Target, a bacterial BolA family transcriptional regulator: MDRVKWIETTLRRALAPSHLAVEDESEKHAGHAGAAAGGGHFRVLIVSESFRGQAPVARHSAVYAALGTAMKSEIHALALRTLTQEEWERNPRGA

Starting design, a 64-residue minibinder: GPSFSDEEVKEFVKQIKEAFKELGEDNVTDKDAIELFKAHVKVNPKFTAKEFLDHLKKSLDWNR

Modelled complex:
Amino acid sequence: MDRVKWIETTLRRALAPSHLAVEDESEKHAGHAGAAAGGGHFRVLIVSESFRGQAPVARHSAVYAALGTAMKSEIHALALRTLTQEEWERNPRGA
Amino acid sequence: GPSFSDEEVKEFVKQIKEAFKELGEDNVTDKDAIELFKAHVKVNPKFTAKEFLDHLKKSLDWNR
Repeated sequence: MDRVKWIETTLRRALAPSHLAVEDESEKHAGHAGAAAGGGHFRVLIVSESFRGQAPVARHSAVYAALGTAMKSEIHALALRTLTQEEWERNPRGA
Repeated sequence: GPSFSDEEVKEFVKQIKEAFKELGEDNVTDKDAIELFKAHVKVNPKFTAKEFLDHLKKSLDWNR
């Protein structure tokens, strides 16, 4: 089971992003106690017009809600970057 | 227990608001913070308050 594909499929269906990049960072933490546990470390950049008019806190909530119980125990740490299309176009390299 | 007391929920809300305030989001409401807390609990019901807040701060730091 590819957890990156599962996260991508889930977020595409729920939030219809124009850009989505999911990175599994679990290997960077290999050899520590967290690496032996279940659950992975993921970094998600998601650009969706559904975030328009939403504060960053609400965008975070929307991503967690989309992942929901379907991702139970598969995600240990999740770093999110949640942008509208306008924000993405204004800062394409990040800040 | 696995449930959170009203006092624990109030503390989560306060710390969520502080985390976003440190990154320039000064208008997070109690309702917004409660919704984030609820959404996170569904994904990771066994996380401590400290674990949740550590992950949130790392996520927000990436948005700088």

The site ran from a target helix, through a loop, onto neighbouring strands. Binder Phe20, Glu25, Val28 and Asp32 gathered around target Pro56 and Val57, while Leu36, Ala39, His40 and Val43 of the binder's second helix followed the target helix past Tyr64. The binder's third helix and tail reached target His76 and the strands around Leu45 and Leu80. All structures and binding outcomes here were computed predictions, not experimental measurements.

## F20W + E25P

The variant F20W + E25P ranked about level with the starting design and was set aside. In the binder's first helix, Phe20 had rested against target Pro56 and Val57; the larger tryptophan met Val57 and His60 instead. Binder Pro25 preserved the glutamate's loop contact with target Pro56.

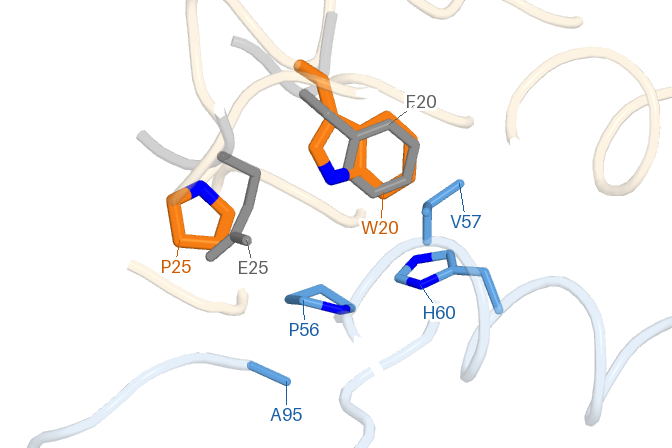
F20W + E25P, with old side chains in gray, new ones in orange, and target Pro56, Val57 and His60 in blue. In every panel, a dashed line is a polar contact in that particular model; some don't hold up in repeat predictions, and the text doesn't count them.

## E35N + V43Y

E35N + V43Y scored below the starting design. On the binder's second helix, Glu35 had only grazed target Ser61, whereas Val43 sat among target Tyr64, Leu67 and Gly68. The variant could not be placed reliably. Tyrosine may have been too bulky there, but neither replacement was tested alone.

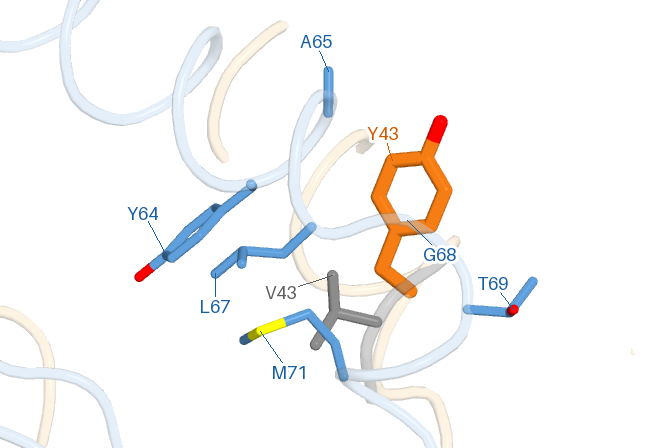
V43Y beside target Tyr64, Leu67 and Gly68.

## F20M + K42Y

Together, F20M + K42Y were predicted to be very harmful. Methionine removed the binder's ring over target Pro56 and Val57, and tyrosine replaced a second-helix lysine that had brushed target Gly68. No dependable pose emerged, and the blame could not be divided.

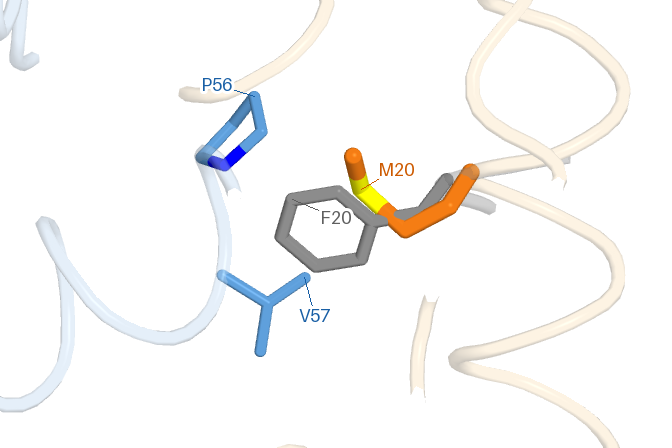
F20M beside target Pro56 and Val57.

## V43L + H55F

With V43L + H55F the modelled interface improved, and this variant became the running best. Binder Leu43 kept valine's contacts with target Leu67 and Gly68, gave up Tyr64, and formed a backbone-to-backbone hydrogen bond with target Ser73. In the binder's third helix, Phe55 lost histidine's hydrogen bond to the target His76 backbone but extended its packing from His76 and Ala77 to Tyr64 and Leu78.

Nearby, binder Lys42 gained a hydrogen bond to target Thr69. Binder Ser59 gained one to target Tyr64 and now held target Leu80 through its own backbone. Broader nonpolar packing plausibly helped, though neither replacement could be credited separately.

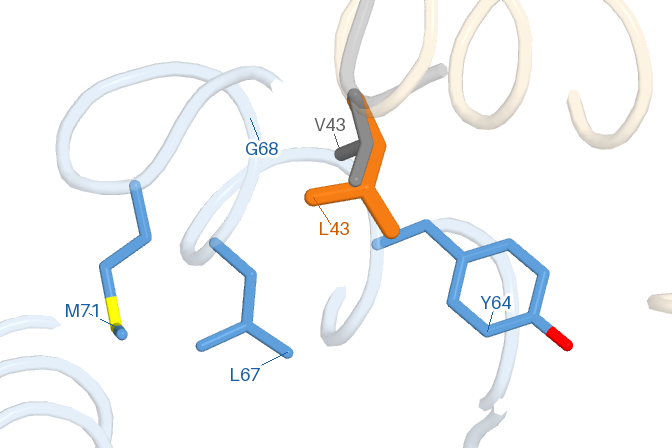
V43L among target Tyr64, Leu67, Gly68 and Met71.

## D32E

D32E was predicted to be harmless but offered no gain, so the running best stood. Either acid at this second-helix position lay against target Val57. The hydrogen bond from binder Lys42 to target Thr69 disappeared at no evident cost.

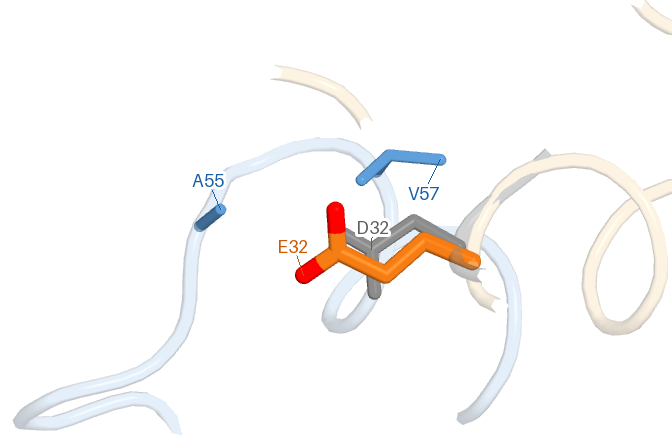
D32E near target Ala55 and Val57.

## E25D

E25D scored level with the running best and was not kept. The binder's loop glutamate had leaned on target Pro56, while the shorter aspartate only skimmed Ala55, Pro56 and Val57. That packing apparently contributed little.

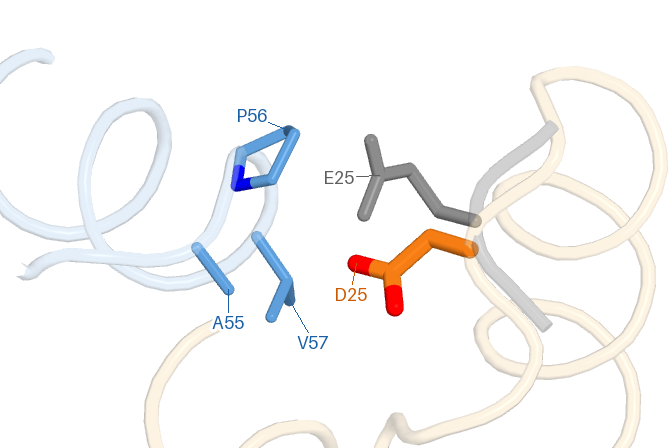
E25D near target Ala55, Pro56 and Val57.

## H40Y + K42R

H40Y + K42R ranked better and was carried forward. In the binder's second helix, His40 had by now only a glancing contact with target Tyr64, and the larger Tyr40 settled against it. Binder Arg42 lost lysine's packing and its hydrogen bond to target Thr69, merely brushing Gly68 and Lys72.

Elsewhere, binder Glu25 gained a hydrogen bond to the target Val57 backbone and binder Leu43 reached target Ile75, while binder Ala39 and Phe55 shed some packing. The aromatic pairing was an attractive explanation, but no variant isolated it.

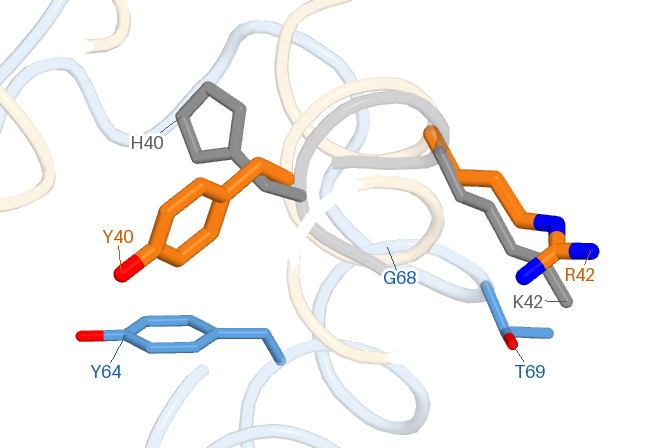
H40Y + K42R with target Tyr64, Gly68 and Thr69.

## E35K + N63Q

The ranking was essentially unchanged by E35K + N63Q, and the running best stayed. Despite the charge reversal, binder position 35 still just grazed target Ser61. In the binder's tail, Asn63 had no steady partner, and glutamine reached target Leu80 and Arg81 only lightly. A hydrogen bond between binder Lys58 and target His29 was lost.

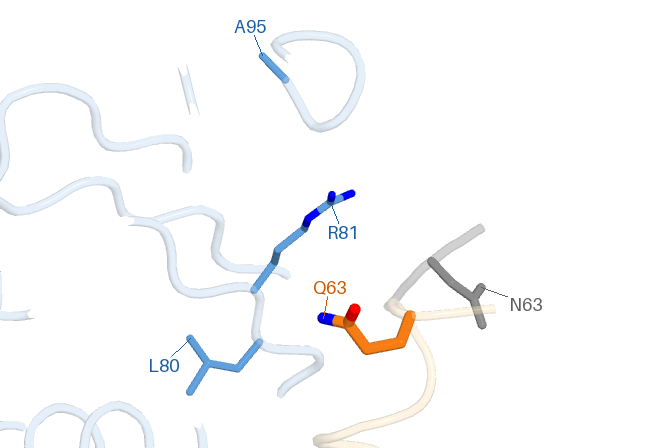
N63Q near target Leu80, Arg81 and Ala95.

## D54K + N63Q

D54K + N63Q ranked worse than the running best. Binder Gln63 now hydrogen-bonded to target His60 and Thr82, while position 54 in the third helix had no steady target contact in either form. However, binder Leu43 and Asn44 lost their hold on target Ile75, and binder Phe47 left target His76. Since glutamine had been tolerated in the previous variant, suspicion fell on the charge reversal at 54 or on the combination.

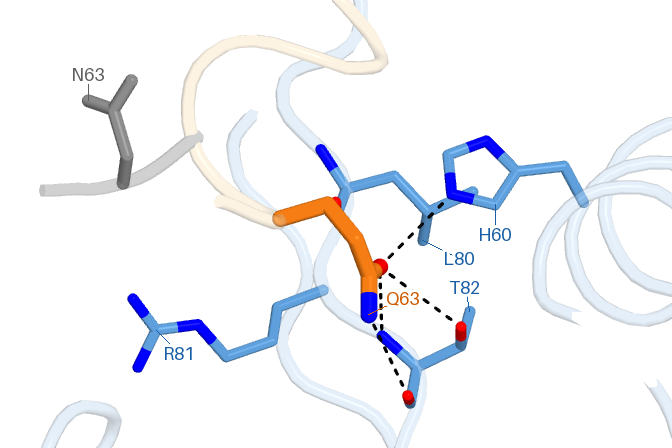
N63Q with target His60, Leu80, Arg81 and Thr82, the old binder laid onto the new pose.

## N44D

N44D scored far below the running best. Binder Asn44, in the loop after the second helix, had hydrogen-bonded to the backbone of target Ile75; with aspartate, the pose became uncertain. Asparagine's amide can donate a hydrogen bond to a backbone carbonyl and a carboxylate cannot, which probably explained such a large effect from so similar a shape.

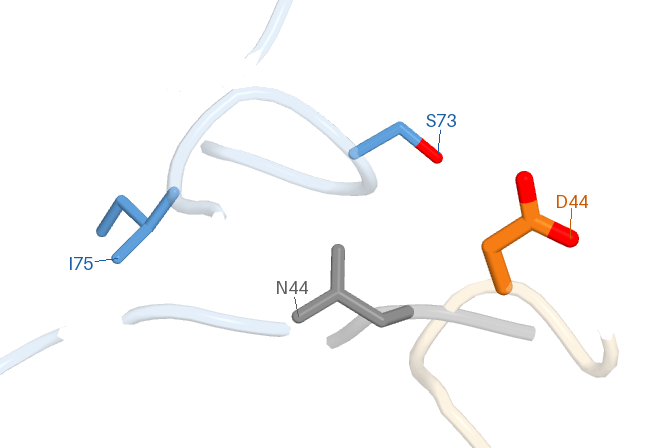
N44D near target Ser73 and Ile75, the variant laid onto the earlier design's pose.

## N44D + N63Q

With N44D + N63Q, the modelled interface deteriorated sharply. Binder Asp44 lacked the bond to target Ile75 and only brushed Lys72, and neighbouring binder Leu43 lost its backbone bond to target Ser73. Binder Gln63 made only faint contacts, including target Leu80 and Arg81. Given its effect alone, the aspartate was the likely cause.

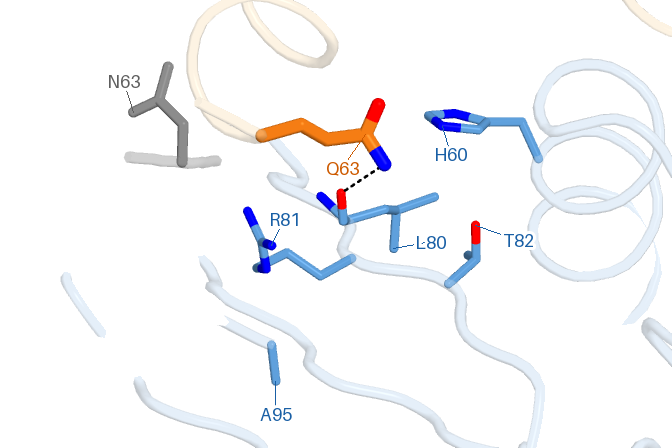
N63Q near target His60, Leu80, Arg81 and Thr82.

## V28F

V28F was predicted to be strongly harmful. This binder loop position lay against target Val57 before and after, but binder Glu25 lost its packing and hydrogen bond there, and binder Lys58 lost its bond to target His29. The bulky ring may have displaced the binder where a compact valine had fitted.

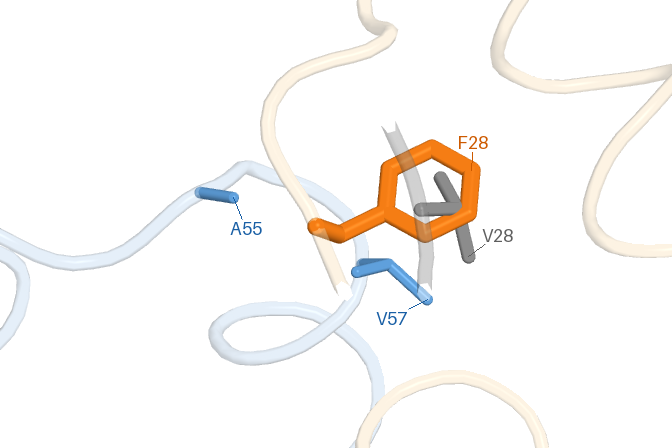
V28F beside target Ala55 and Val57.

## F4Y

The F4Y variant scored below the running best. Neither ring, near the binder's N terminus, made steady contact with the target. Binder Ala39 and Phe55 gained packing, while binder Glu25 lost target Val57 and binder Leu43 lost target Ile75. The added hydroxyl presumably acted indirectly; the contacts did not show how.

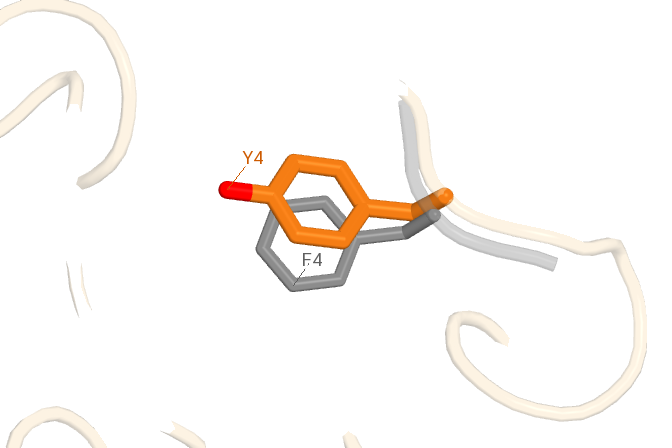
F4Y, with no target residue close enough to be drawn.

## E35K + N44D

E35K + N44D ranked far worse. Binder Lys35 remained at the fringe of target Ser61, and binder Asp44 exchanged the bond to target Ile75 for packing and a backbone hydrogen bond with Lys72. Binder Tyr40 and Phe55 picked up target Met71, but binder Phe20 lost target His60 and binder Glu25 lost target Val57. The new contacts apparently could not stand in for the asparagine's bond.

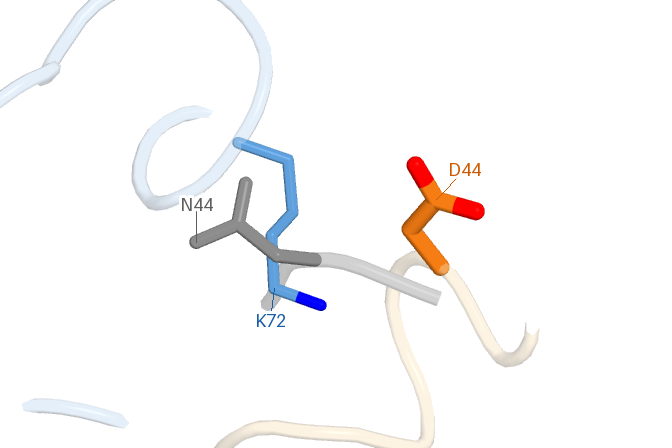
N44D beside target Lys72, the old binder laid onto the new pose.

## S59Y

S59Y scored far below the running best. From the binder's third helix, Ser59 had hydrogen-bonded to target Tyr64 while its backbone paired with that of target Leu80. The tyrosine variant had no trustworthy placement. Although it retained a hydroxyl, its ring was probably too large for a spot where the two backbones came so close.

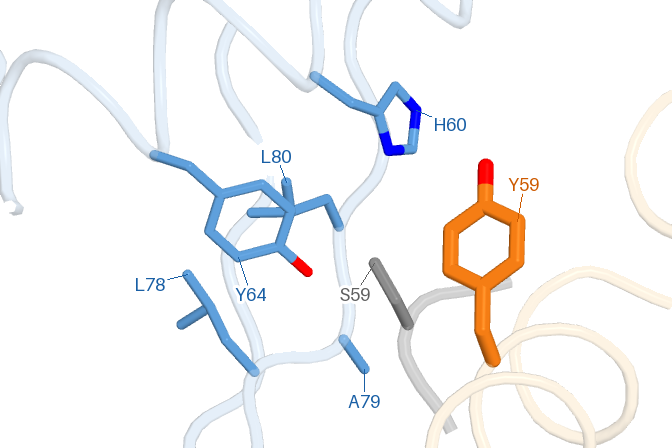
S59Y among target His60, Tyr64, Leu78, Ala79 and Leu80.

## F20Q

The replacement F20Q was predicted to be severely harmful. Binder Phe20 had covered target Pro56, Val57 and His60, and with glutamine no reliable pose was found. A polar amide is a poor substitute for a nonpolar ring. Alongside the tryptophan and methionine variants, each of which carried another replacement, this suggested a preference for an aromatic side chain.

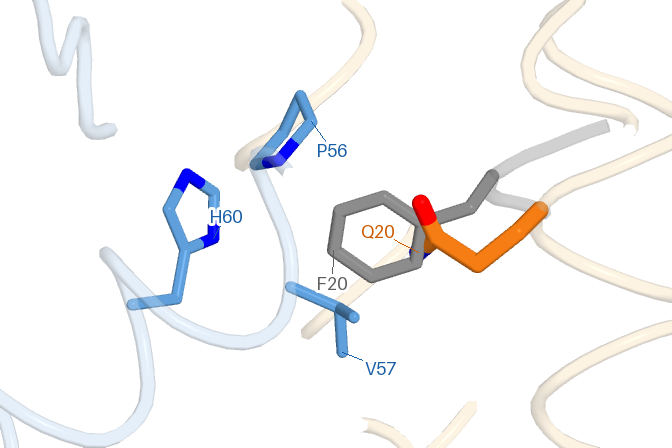
F20Q beside target Pro56, Val57 and His60.

## I34L

I34L scored above the running best and took its place. Neither side chain at this second-helix position touched the target steadily, so the contacts did not explain the gain. Leucine generally suits a helix better than beta-branched isoleucine does, and it may have steadied the binder's own fold.

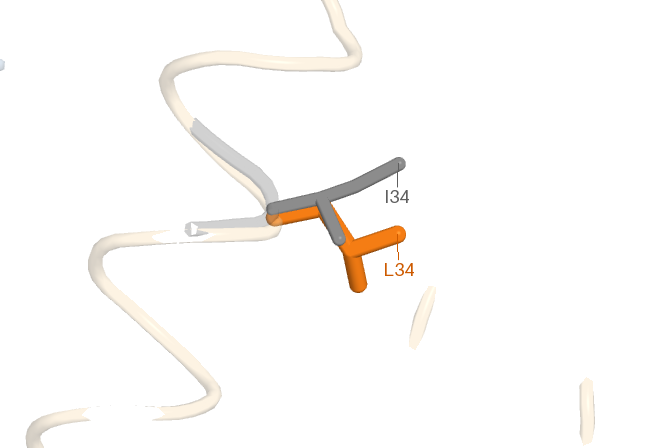
I34L, with no target residue near enough to be shown.

## N44D with Leu34

Made on the new running best, N44D ranked far worse. Binder Asp44 lost the hydrogen bond to target Ile75 and only skimmed Ile75 and His76. Binder Phe55 left target Tyr64 and His76 and met His41, while binder Ser59 lost its bond to target Tyr64. The disturbance thus extended from the binder's loop into its third helix.

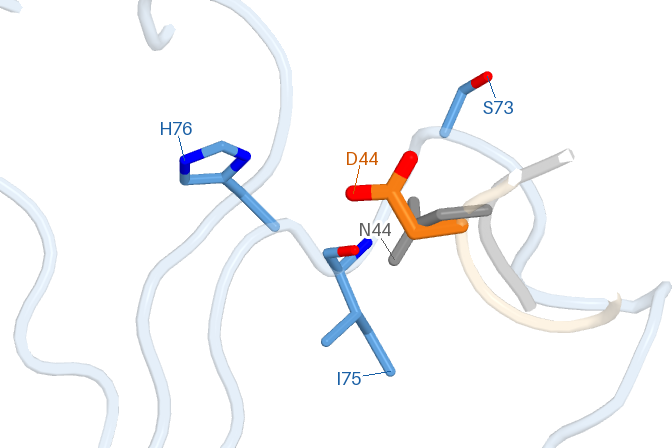
N44D near target Ser73, Ile75 and His76.

## The resulting design

The best design overall carried I34L + H40Y + K42R + V43L + H55F. It ranked far better than the start, and its interface was predicted with confidence.

Final sequence: GPSFSDEEVKEFVKQIKEAFKELGEDNVTDKDALELFKAYVRLNPKFTAKEFLDFLKKSLDWNR

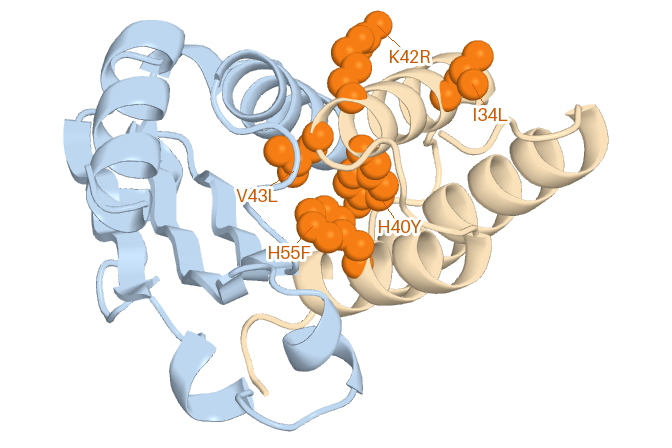
The whole final complex, with the target in pale blue, the binder in pale orange and the side chains that differ from the start as orange spheres.

## What this target wants

The predictions favored nonpolar and aromatic cover along the target helix. At one end, that meant an aromatic ring at binder position 20 over target Pro56, Val57 and His60, with a compact valine at binder position 28. Binder Leu36 and Ala39, never varied, continued the surface. Binder Tyr40, Leu43 and Phe55 then surrounded target Tyr64, with the leucine also reaching target Leu67 and Ile75, and the phenylalanine target His76 and Ala77. Each of these three arrived in a paired replacement, so their individual worth remained uncertain.

The modelled interface also favored small, neutral polar residues where the binder met the target's backbone: binder Asn44 at target Ile75, and binder Ser59 between target Leu80 and the Tyr64 side chain. Binder Trp62 covered the target strands in both the starting and final designs, though its importance was untested.

The clearest things to avoid in the binder were aspartate at 44, glutamine at 20, and large rings at 28 or 59, possibly also at 43. Binder positions 25, 32, 35 and 63 tolerated some change without predicted benefit, whereas positions 4 and 34 shifted the ranking with no steady target contact, so residues away from the interface also deserved attention.